Biochemist: The target is a transcription activator effector-binding protein from Bacillota, possibly just one domain of it, and the binder is a nanobody.

Target sequence: MIESGKEFIMENVLSLRKKMTQKELDNQLEKIGEFLQNNGATQAGPIVTVTFGIETKEREPLLDMEILVPMDKELELSGDYVFKPLFRITNAVYARHKGNPADLQRTYNEMILFIQENNLQQITVGYNVLINEPMPGLTLDDMIIDVYIGINPNIL

Starting nanobody: QVQLQESGGGLVQAGGSLRLSCTTSGLISSINTYSWFRQAPGEEREFVGAIDGRDGSTDYADSVKGRFTISRDNAKNTFYLQMNSLKTEDTAVYYCAAWEAGKYPYAGVTYYWGQGTQVTVSS

This is the structural model for those sequences.
């Protein structure tokens, strides 16, 4: 079910923006988890991933992406990690993807059609909210990913 | 759903040649790259070579340059790995793979893998 006018908010967000392969993404998620543990912080909500572009001339695709991890407290960050006190998406088109992430493009295509049919103007890329993270006992077919696409609130 | 299936594996003597095929089934309109990987027992899967889905340019691991050639037949939805001057070190399970990039607003990248075919090079 696709809905409009949705909002998503996170506080005390660790942000990493980097071009990376899928293997590098897995490594970065591990590093972020270790960093939080070493600094006495914990993940306070779902991880959000965002892809802004894909470079296709490498042996593997390089994704220009951002990883957003809500923390249970503010930390002083350095290096490649940027602190965002607030991450907010307002007036979004929303869909829940249930199943294998390999099919996620189908969910995105349905959302684009909804946007077009309702004469809405998309103003952001898609934000993937990882509702259940990969864990022992979960298969890829069991994943739940909420997708938010920001809409221009000023369209008549 | 897209499926990849390798064929052409087998036993060959060192110095010999072998051609692997990878046939795609299902509707794929925008594959970015077709690739070959291999994995020897107890080792990590390693890149062998790739062919760009649009312009046909190729890239090869140093260990196979000059001996292996990737080609594609779009009419048959098939791509190939021609392996010449085979060495015992080339013994591995060979996998074909493909990937396609998502479209704006980018869901991500979709990867497709074959099940693998055994190549054994005897001395």
């Amino acid at each position: 079910m696709i809905e409009s006018g949705k909002e998503f908010i996170m506080e005390n967000v660790l942000s990493l923006r980097k071009k990376m392969t899928q293997k590098e993404l897995d490594n970065q998620l591990e590093k972020i988890g270790e960093f939080l543990q070493n600094n006495g912080a914990t993940q306070a909500g779902p991880i959000v991933t965002v892809t802004f572009g894909i470079e296709t001339k490498e042996r593997e695709p390089l994704l220009d992406m951002e990883i957003l991890v809500p923390m249970d407290k503010e930390l002083e960050l350095s290096g490649d990690y940027v602190f965002k006190p607030l991450f907010r998406i307002t007036n979004a088109v929303y869909a829940r993807h249930k199943g294998n992430p390999a099919d996620l493009q189908r969910t995105y295509n349905e959302m684009i059609l909804f946007i077009q049919e309702n004469n809405l103007q998309q103003i952001t890329v898609g934000y993937n909210v990882l509702i259940n993270e990969p864990m022992p006992g979960l298969t890829l077919d069991d994943m739940i990913i909420d997708v938010y696409i920001g809409i221009n609130p000023n369209i008549l | 759903q897209v499926q990849l299936q390798e064929s052409g594996g087998g036993l060959v003597q060192a110095g010999g040649s072998l051609r692997l095929s990878c046939t795609t089934s299902g509707l794929i309109s925008s594959i970015n790259t077709y690739s070959w990987f291999r994995q020897a027992p107890g080792e990590e899967r390693e890149f062998v070579g790739a062919i760009d889905g649009r312009d046909g340019s190729t890239d090869y691991a140093d260990s196979v340059k000059g001996r292996f050639t990737i080609s594609r037949d779009n009419a048959k939805n098939t791509f190939y790995l021609q392996m010449n001057s085979l060495k015992t070190e080339d013994t591995a399970v060979y996998y074909c793979a493909a990937w396609e990039a998502g479209k704006y607003p980018y869901a991500g990248v979709t990867y497709y893998w074959g099940q693998g075919t055994q190549v054994t090079v005897s001395s």

Where is the site?

Structural biologist: It spans a helical face and neighbouring strands and loops. The nanobody's CDR3 lies against the target's Thr51 to Ile54, Pro61 and the helix around Tyr108, while CDR2 and the framework meet the target's Arg59. Numbering is sequential along each chain, with no antibody scheme. All structures and outcomes here are model predictions, so experiments might show something different.

Biochemist: The first trial is Y106E in CDR3, where the tyrosine rests on the target's Thr51, Phe52, Gly53 and Ile54. Is the variant predicted to outperform the starting design?

Structural biologist: Yes, it outperforms and becomes the running best. Glu106 lies against the target's Tyr108 and Gly126, hydrogen-bonding to the Gly126 backbone and, through its own backbone, to Asn128. The binder's Tyr104 also gains hydrogen bonds to the target's Gln105 and Asn109. A carboxylate is a good partner for a backbone NH, which may help anchor the loop.

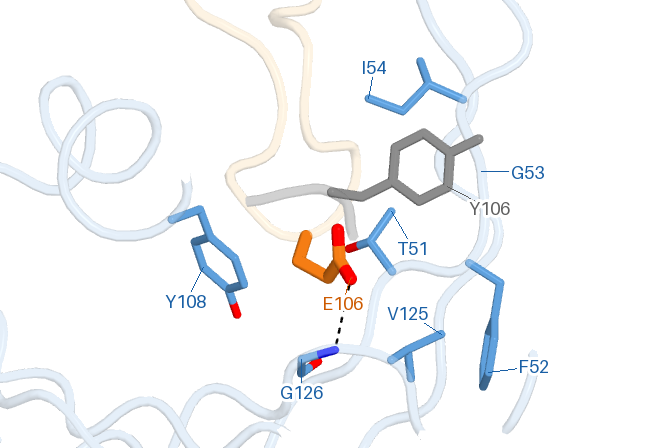
Y106E is shown with the old side chain gray, the new one orange and target residues blue, including Thr51 to Ile54, Tyr108 and Gly126. Throughout, dashed lines are the polar contacts of just the one model drawn; the discussion ignores those that don't recur across predictions.

Biochemist: Next is R54K/D59E/G102Y. In CDR2, Arg54 grazes the target's Lys57, and Asp59 forms a salt bridge with its Arg59. In CDR3, Gly102 brushes the target's Gln105. Does predicted binding rise?

Structural biologist: No, it falls sharply, with no reliable placement of the nanobody, so the running best stands. A longer acid might misalign the salt bridge, or tyrosine might crowd the helix, but the three effects cannot be separated.

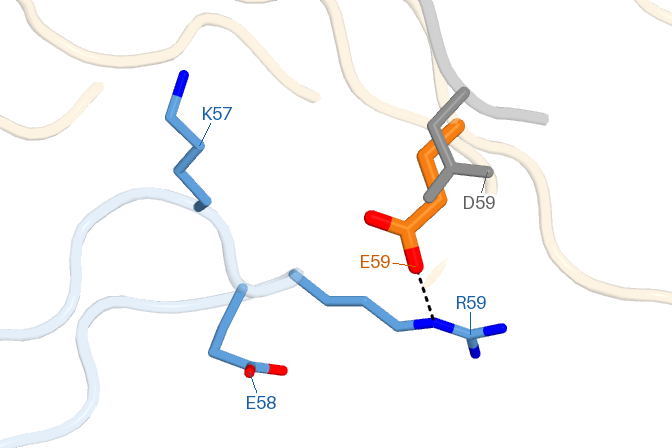
D59E is shown beside the target's Lys57, Glu58 and Arg59.

Biochemist: D52Q changes a CDR2 residue with no consistent target contact. Is predicted binding preserved, improved or reduced?

Structural biologist: Preserved, and the replacement is not kept. Gln52 only skims the target's Thr56 and Glu58, and the binder's Gly108 gains a backbone hydrogen bond to the target's Gln105. Position 52 seems too peripheral for this change to matter.

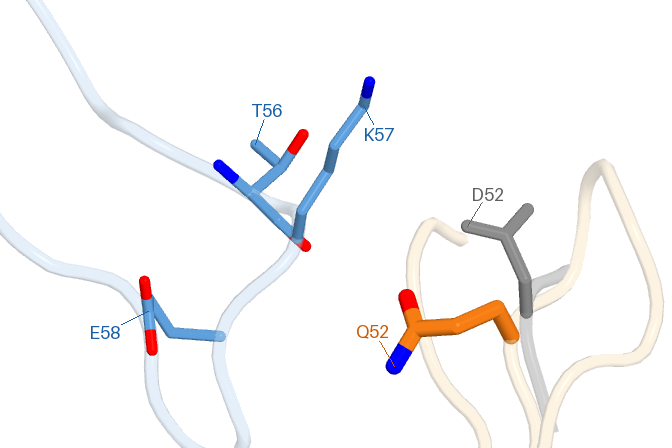
D52Q is shown near the target's Thr56, Lys57 and Glu58.

Biochemist: In N32L/W99L/E106Y, Asn32 of CDR1 lightly touches the target's Thr56, Trp99 of CDR3 covers its Thr56 and Pro61, and Glu106 bonds to its Gly126 and Asn128. Is the target expected to be held more firmly?

Structural biologist: No, far less firmly, and no convincing bound arrangement emerges. The running best stays. Tyrosine at 106 undoes the earlier gain, and leucine offers less surface than tryptophan, though neither can be blamed alone.

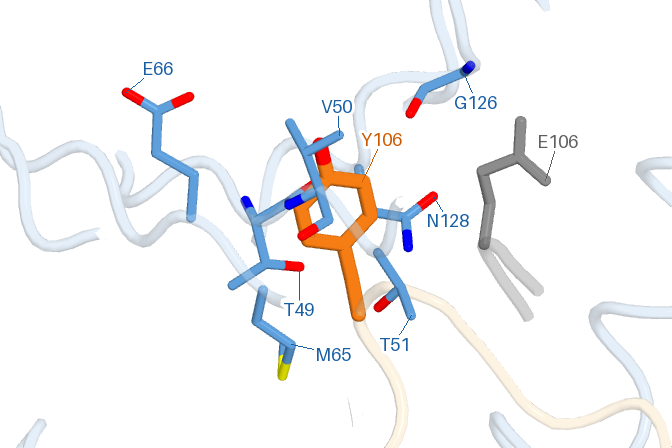
E106Y is shown with the variant laid onto the earlier design's pose, near the target's Thr51, Gly126 and Asn128.

Biochemist: G102D alters the CDR3 glycine that just reaches the target's Gln105. Is it predicted to outperform the running best?

Structural biologist: No, it underperforms and is dropped. Asp102 sits against Gln105, but the binder's Lys103 and Tyr104 lose their backbone hydrogen bonds to that residue. Glycine probably allows the backbone shape or close approach those bonds need.

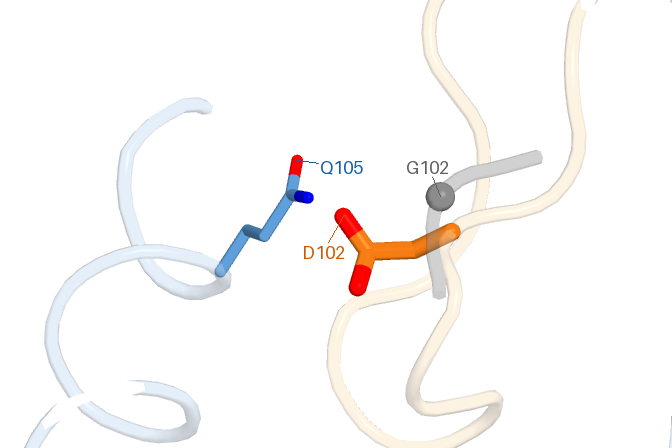
G102D is shown next to the target's Gln105.

Biochemist: Tyr111 in CDR3 leans on the target's Pro61. Does computed binding rise after Y111I?

Structural biologist: No, it stays flat, so tyrosine remains. Ile111 still meets Pro61, and the binder's Thr110 picks up the target's Ala102. Either an aromatic or a branched aliphatic side chain apparently serves against this proline.

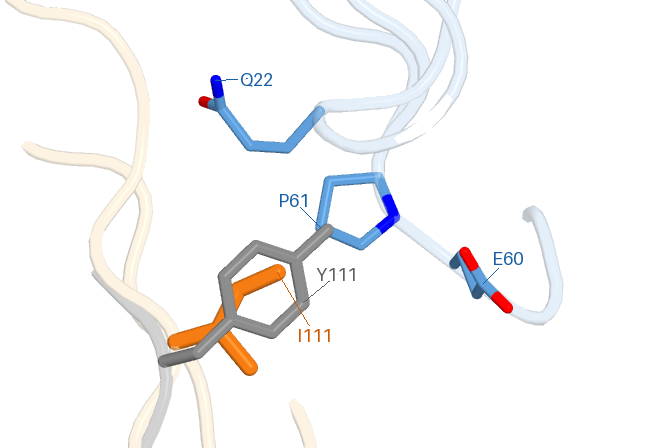
Y111I is shown with the target's Gln22, Glu60 and Pro61.

Biochemist: Ala107 in CDR3 nestles against the target's Leu104 and Gln105. Does A107F preserve, improve or reduce predicted binding?

Structural biologist: It reduces it greatly, leaving no dependable model of the complex, and alanine stays. The likely reason is space: a methyl group fits close to the helix, where a phenyl ring would push the loop away.

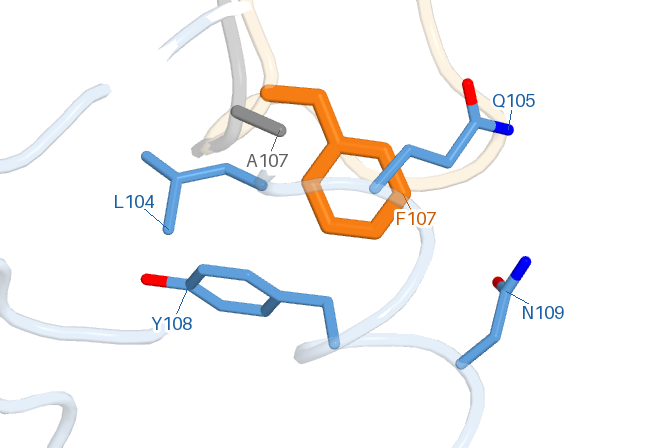
A107F is shown beside the target's Leu104, Gln105, Tyr108 and Asn109.

Biochemist: A101Y/K103N/E106N is all in CDR3. Ala101 touches the target's Ile54, the Lys103 backbone bonds to its Gln105, and Glu106 engages its Tyr108, Gly126 and Asn128. I'm curious whether the modelled grip is firmer.

Structural biologist: No, it is much weaker, and the pose becomes uncertain. None of these is kept. Tyrosine may be too large against Ile54, and asparagine lacks glutamate's reach and charge, but their shares are unknown.

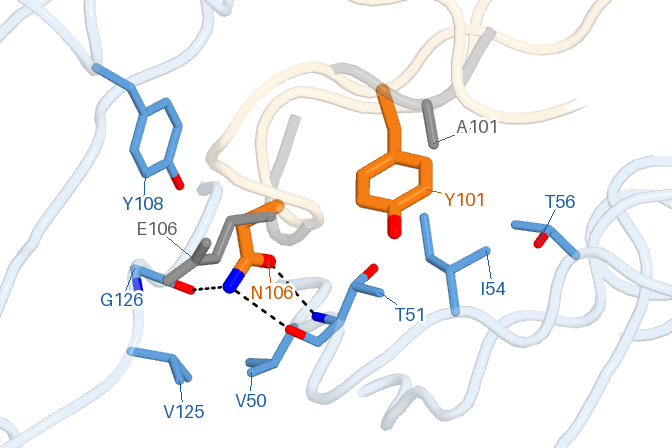
E106N and A101Y are shown among the target's Thr51, Ile54, Tyr108 and Gly126.

Biochemist: Now N32R/T33V/G53A. Asn32 and Thr33 in CDR1 both graze the target's Thr56, while Gly53 in CDR2 has no regular partner. Is this variant predicted to outperform the running best?

Structural biologist: Yes, it outperforms, and all three are carried forward. Arg32 hydrogen-bonds to the backbone of the target's Ile54, Val33 packs against its Arg59, and Ala53 remains without a partner. The binder's Ala50 now meets Arg59 too, while Trp99 bonds to that arginine's backbone and touches the target's Glu60. The framework's Phe47 and Tyr60 let go of Arg59. The hold on this loop seems to be reorganised, though this trial cannot credit any one replacement.

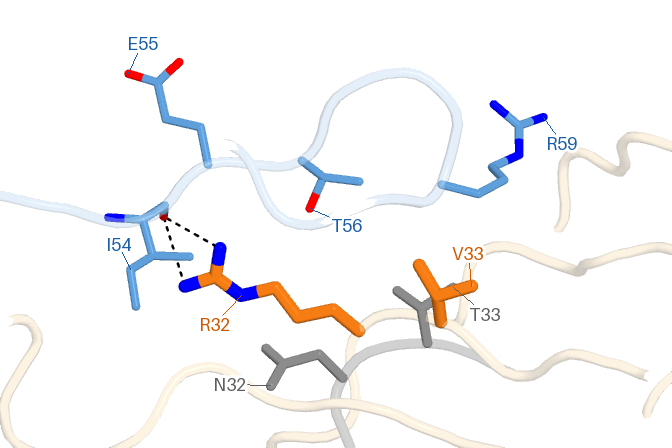
N32R and T33V are shown with the target's Ile54, Glu55, Thr56 and Arg59.

Biochemist: R32M replaces the arginine that bonds to the target's Ile54 backbone. Does predicted binding rise?

Structural biologist: No, it falls, and arginine stays. Met32 lies along the target's Glu55 and Thr56, while the binder's Pro105 loses the target's Gly53 and Tyr111 loses its Pro61. Methionine is long and flexible but cannot donate a side-chain hydrogen bond, so length alone seems insufficient.

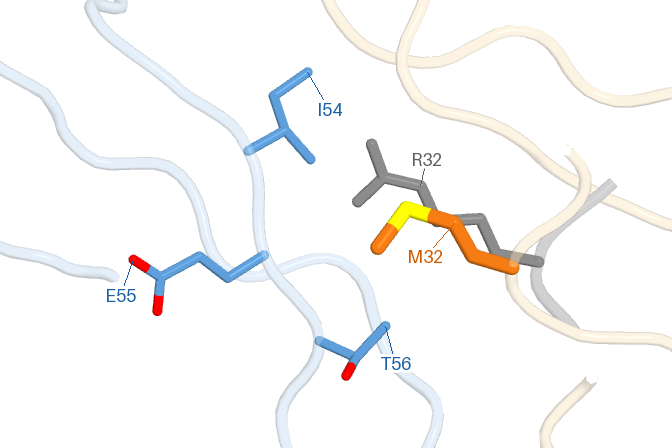
R32M is shown beside the target's Ile54, Glu55 and Thr56.

Biochemist: V33A shortens the side chain lying against the target's Arg59. Is computed binding preserved, improved or reduced?

Structural biologist: Reduced, so valine remains. Ala33 makes no lasting contact. The binder's Ala50 and Trp99 lose their links to Arg59, and Trp99 also leaves the target's Glu60, although Phe47 returns to Arg59. Valine's branched, nonpolar side chain probably supports the arginine's aliphatic stem and positions that loop.

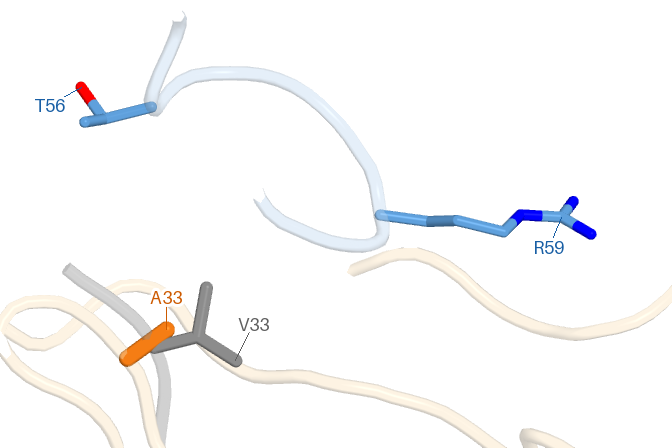
V33A is shown near the target's Thr56 and Arg59.

Biochemist: In I28T/P105R/E106F, Ile28 of CDR1 has no persistent contact, Pro105 of CDR3 sits on the target's Thr51 and Gly53, and Glu106 bonds to its Gly126 and Asn128. Is the target predicted to be bound more firmly?

Structural biologist: No, far less firmly, without a trustworthy pose, and the running best is unchanged. Arginine gives up proline's compact rigidity, and phenylalanine cannot make glutamate's side-chain hydrogen bond. Either could matter, and Thr28 is not tested separately.

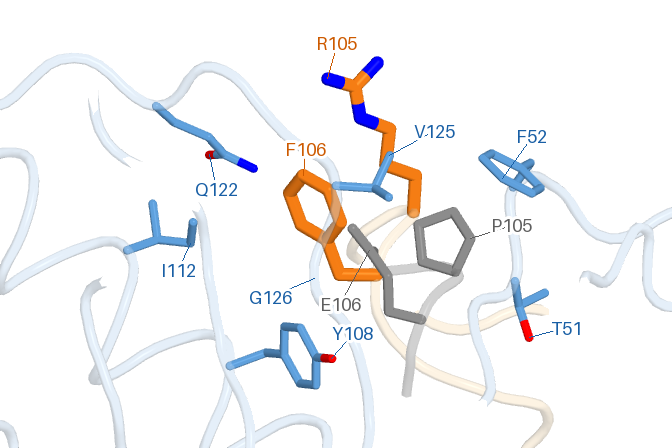
E106F and P105R are shown with the variant laid onto the earlier design's pose, near the target's Thr51, Phe52, Tyr108 and Gly126.

Biochemist: Ala107 now contacts the target's Leu104, Gln105 and Tyr108. Is A107Y expected to outperform the running best?

Structural biologist: No, it underperforms by a wide margin and is discarded, with no clear binding position. Tyrosine fares like phenylalanine despite its hydroxyl, which points to ring size as the problem.

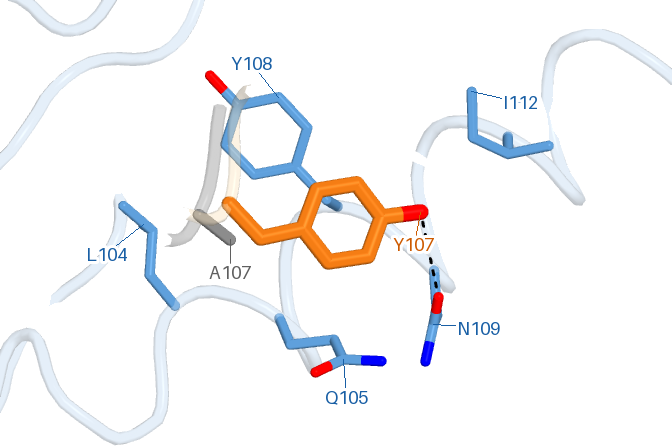
A107Y is shown against the target's Leu104, Gln105, Tyr108, Asn109 and Ile112.

Biochemist: R32F puts a ring in place of the arginine bonded to the target's Ile54 backbone. Does modelled binding rise?

Structural biologist: No, it falls, so arginine is retained. Phe32 only brushes the target's Ile54 and Thr56. The binder's Arg54 gains a hydrogen bond to Thr56 and Phe47 meets the target's Arg59, but Asp59 stops packing there. Nonpolar bulk appears a poor substitute for the bond to the Ile54 backbone.

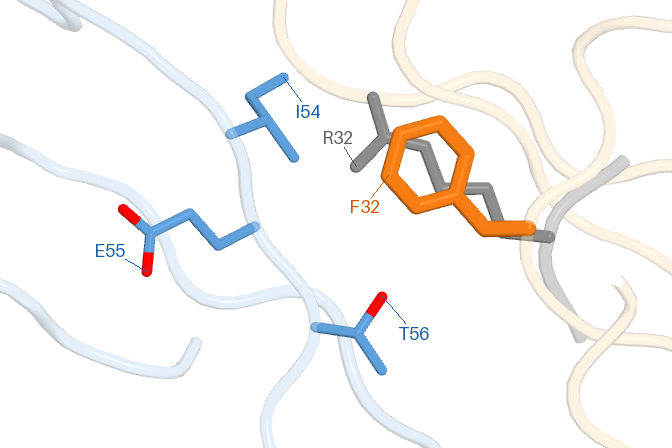
R32F is shown beside the target's Ile54, Glu55 and Thr56.

Biochemist: R32N swaps that same arginine for the starting residue. Is predicted binding preserved, improved or reduced?

Structural biologist: Reduced, and the running best stands. Asn32 rests on the target's Thr56. The binder's Val33, Ala50 and Trp99 lose their links to the target's Arg59, while Phe47 and Tyr60 regain theirs and Glu44 forms a salt bridge with the target's Lys23. Asparagine can donate hydrogen bonds but is probably too short here. This reversal shows that Arg32 contributes to the earlier triple replacement's predicted gain.

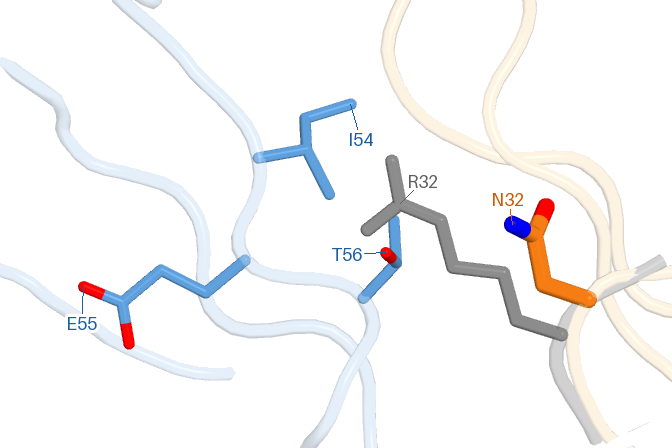
R32N is shown with the target's Ile54, Glu55 and Thr56.

Biochemist: In V33Q/E106Y/A107Y, Val33 supports the target's Arg59, Glu106 bonds to its Gly126 and Asn128, and Ala107 fits against its Leu104, Gln105 and Tyr108. Is the predicted hold firmer?

Structural biologist: No, it is far weaker, with no credible docked arrangement, so nothing is kept. A107Y already has that effect alone, which leaves the cost of the other two unresolved.

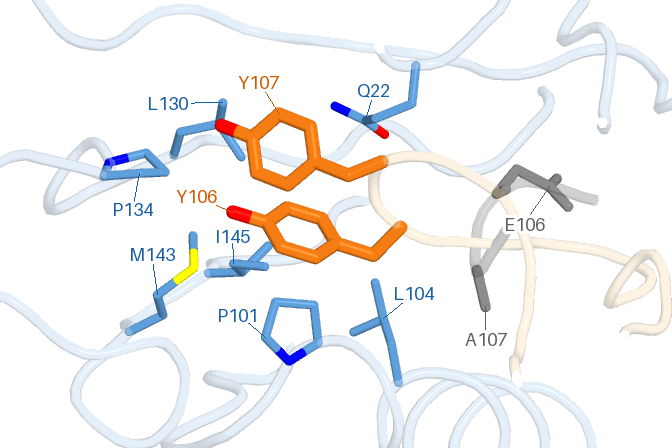
E106Y and A107Y are shown with the variant laid onto the earlier design's pose, near the target's Pro101, Leu104 and Leu130.

Biochemist: Which design is best overall?

Structural biologist: The one carrying N32R/T33V/G53A/Y106E. It is predicted to bind far better than the start, though its modelled interface is only moderately certain.

Final sequence: QVQLQESGGGLVQAGGSLRLSCTTSGLISSIRVYSWFRQAPGEEREFVGAIDARDGSTDYADSVKGRFTISRDNAKNTFYLQMNSLKTEDTAVYYCAAWEAGKYPEAGVTYYWGQGTQVTVSS

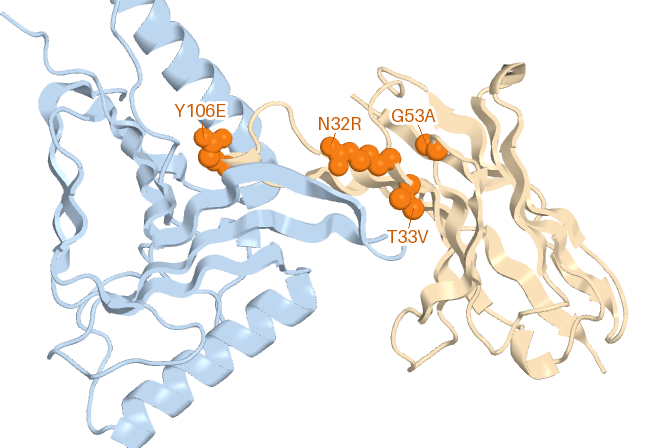
The whole final complex is shown with the target pale blue, the binder pale orange and side chains that differ from the start as orange spheres.

Biochemist: What does this target want from a binder?

Structural biologist: The predictions favor glutamate at binder position 106, bonding to the target's Gly126 backbone, and a long hydrogen-bond donor, arginine, at 32 to reach its Ile54 backbone. They favor valine at 33 against the target's Arg59, with small residues beside its helix: glycine at 102 and alanine at 107. The binder's Trp99, Ala101, Tyr104, Pro105 and Val109 also carry the modelled interface, though none is varied alone. Position 52 tolerates glutamine, 111 tolerates isoleucine, and the value of Ala53 is unknown. The predictions argue against aromatic rings at 107, tyrosine at 106, aspartate at 102, shrinking 33 to alanine, and short or nonpolar side chains at 32.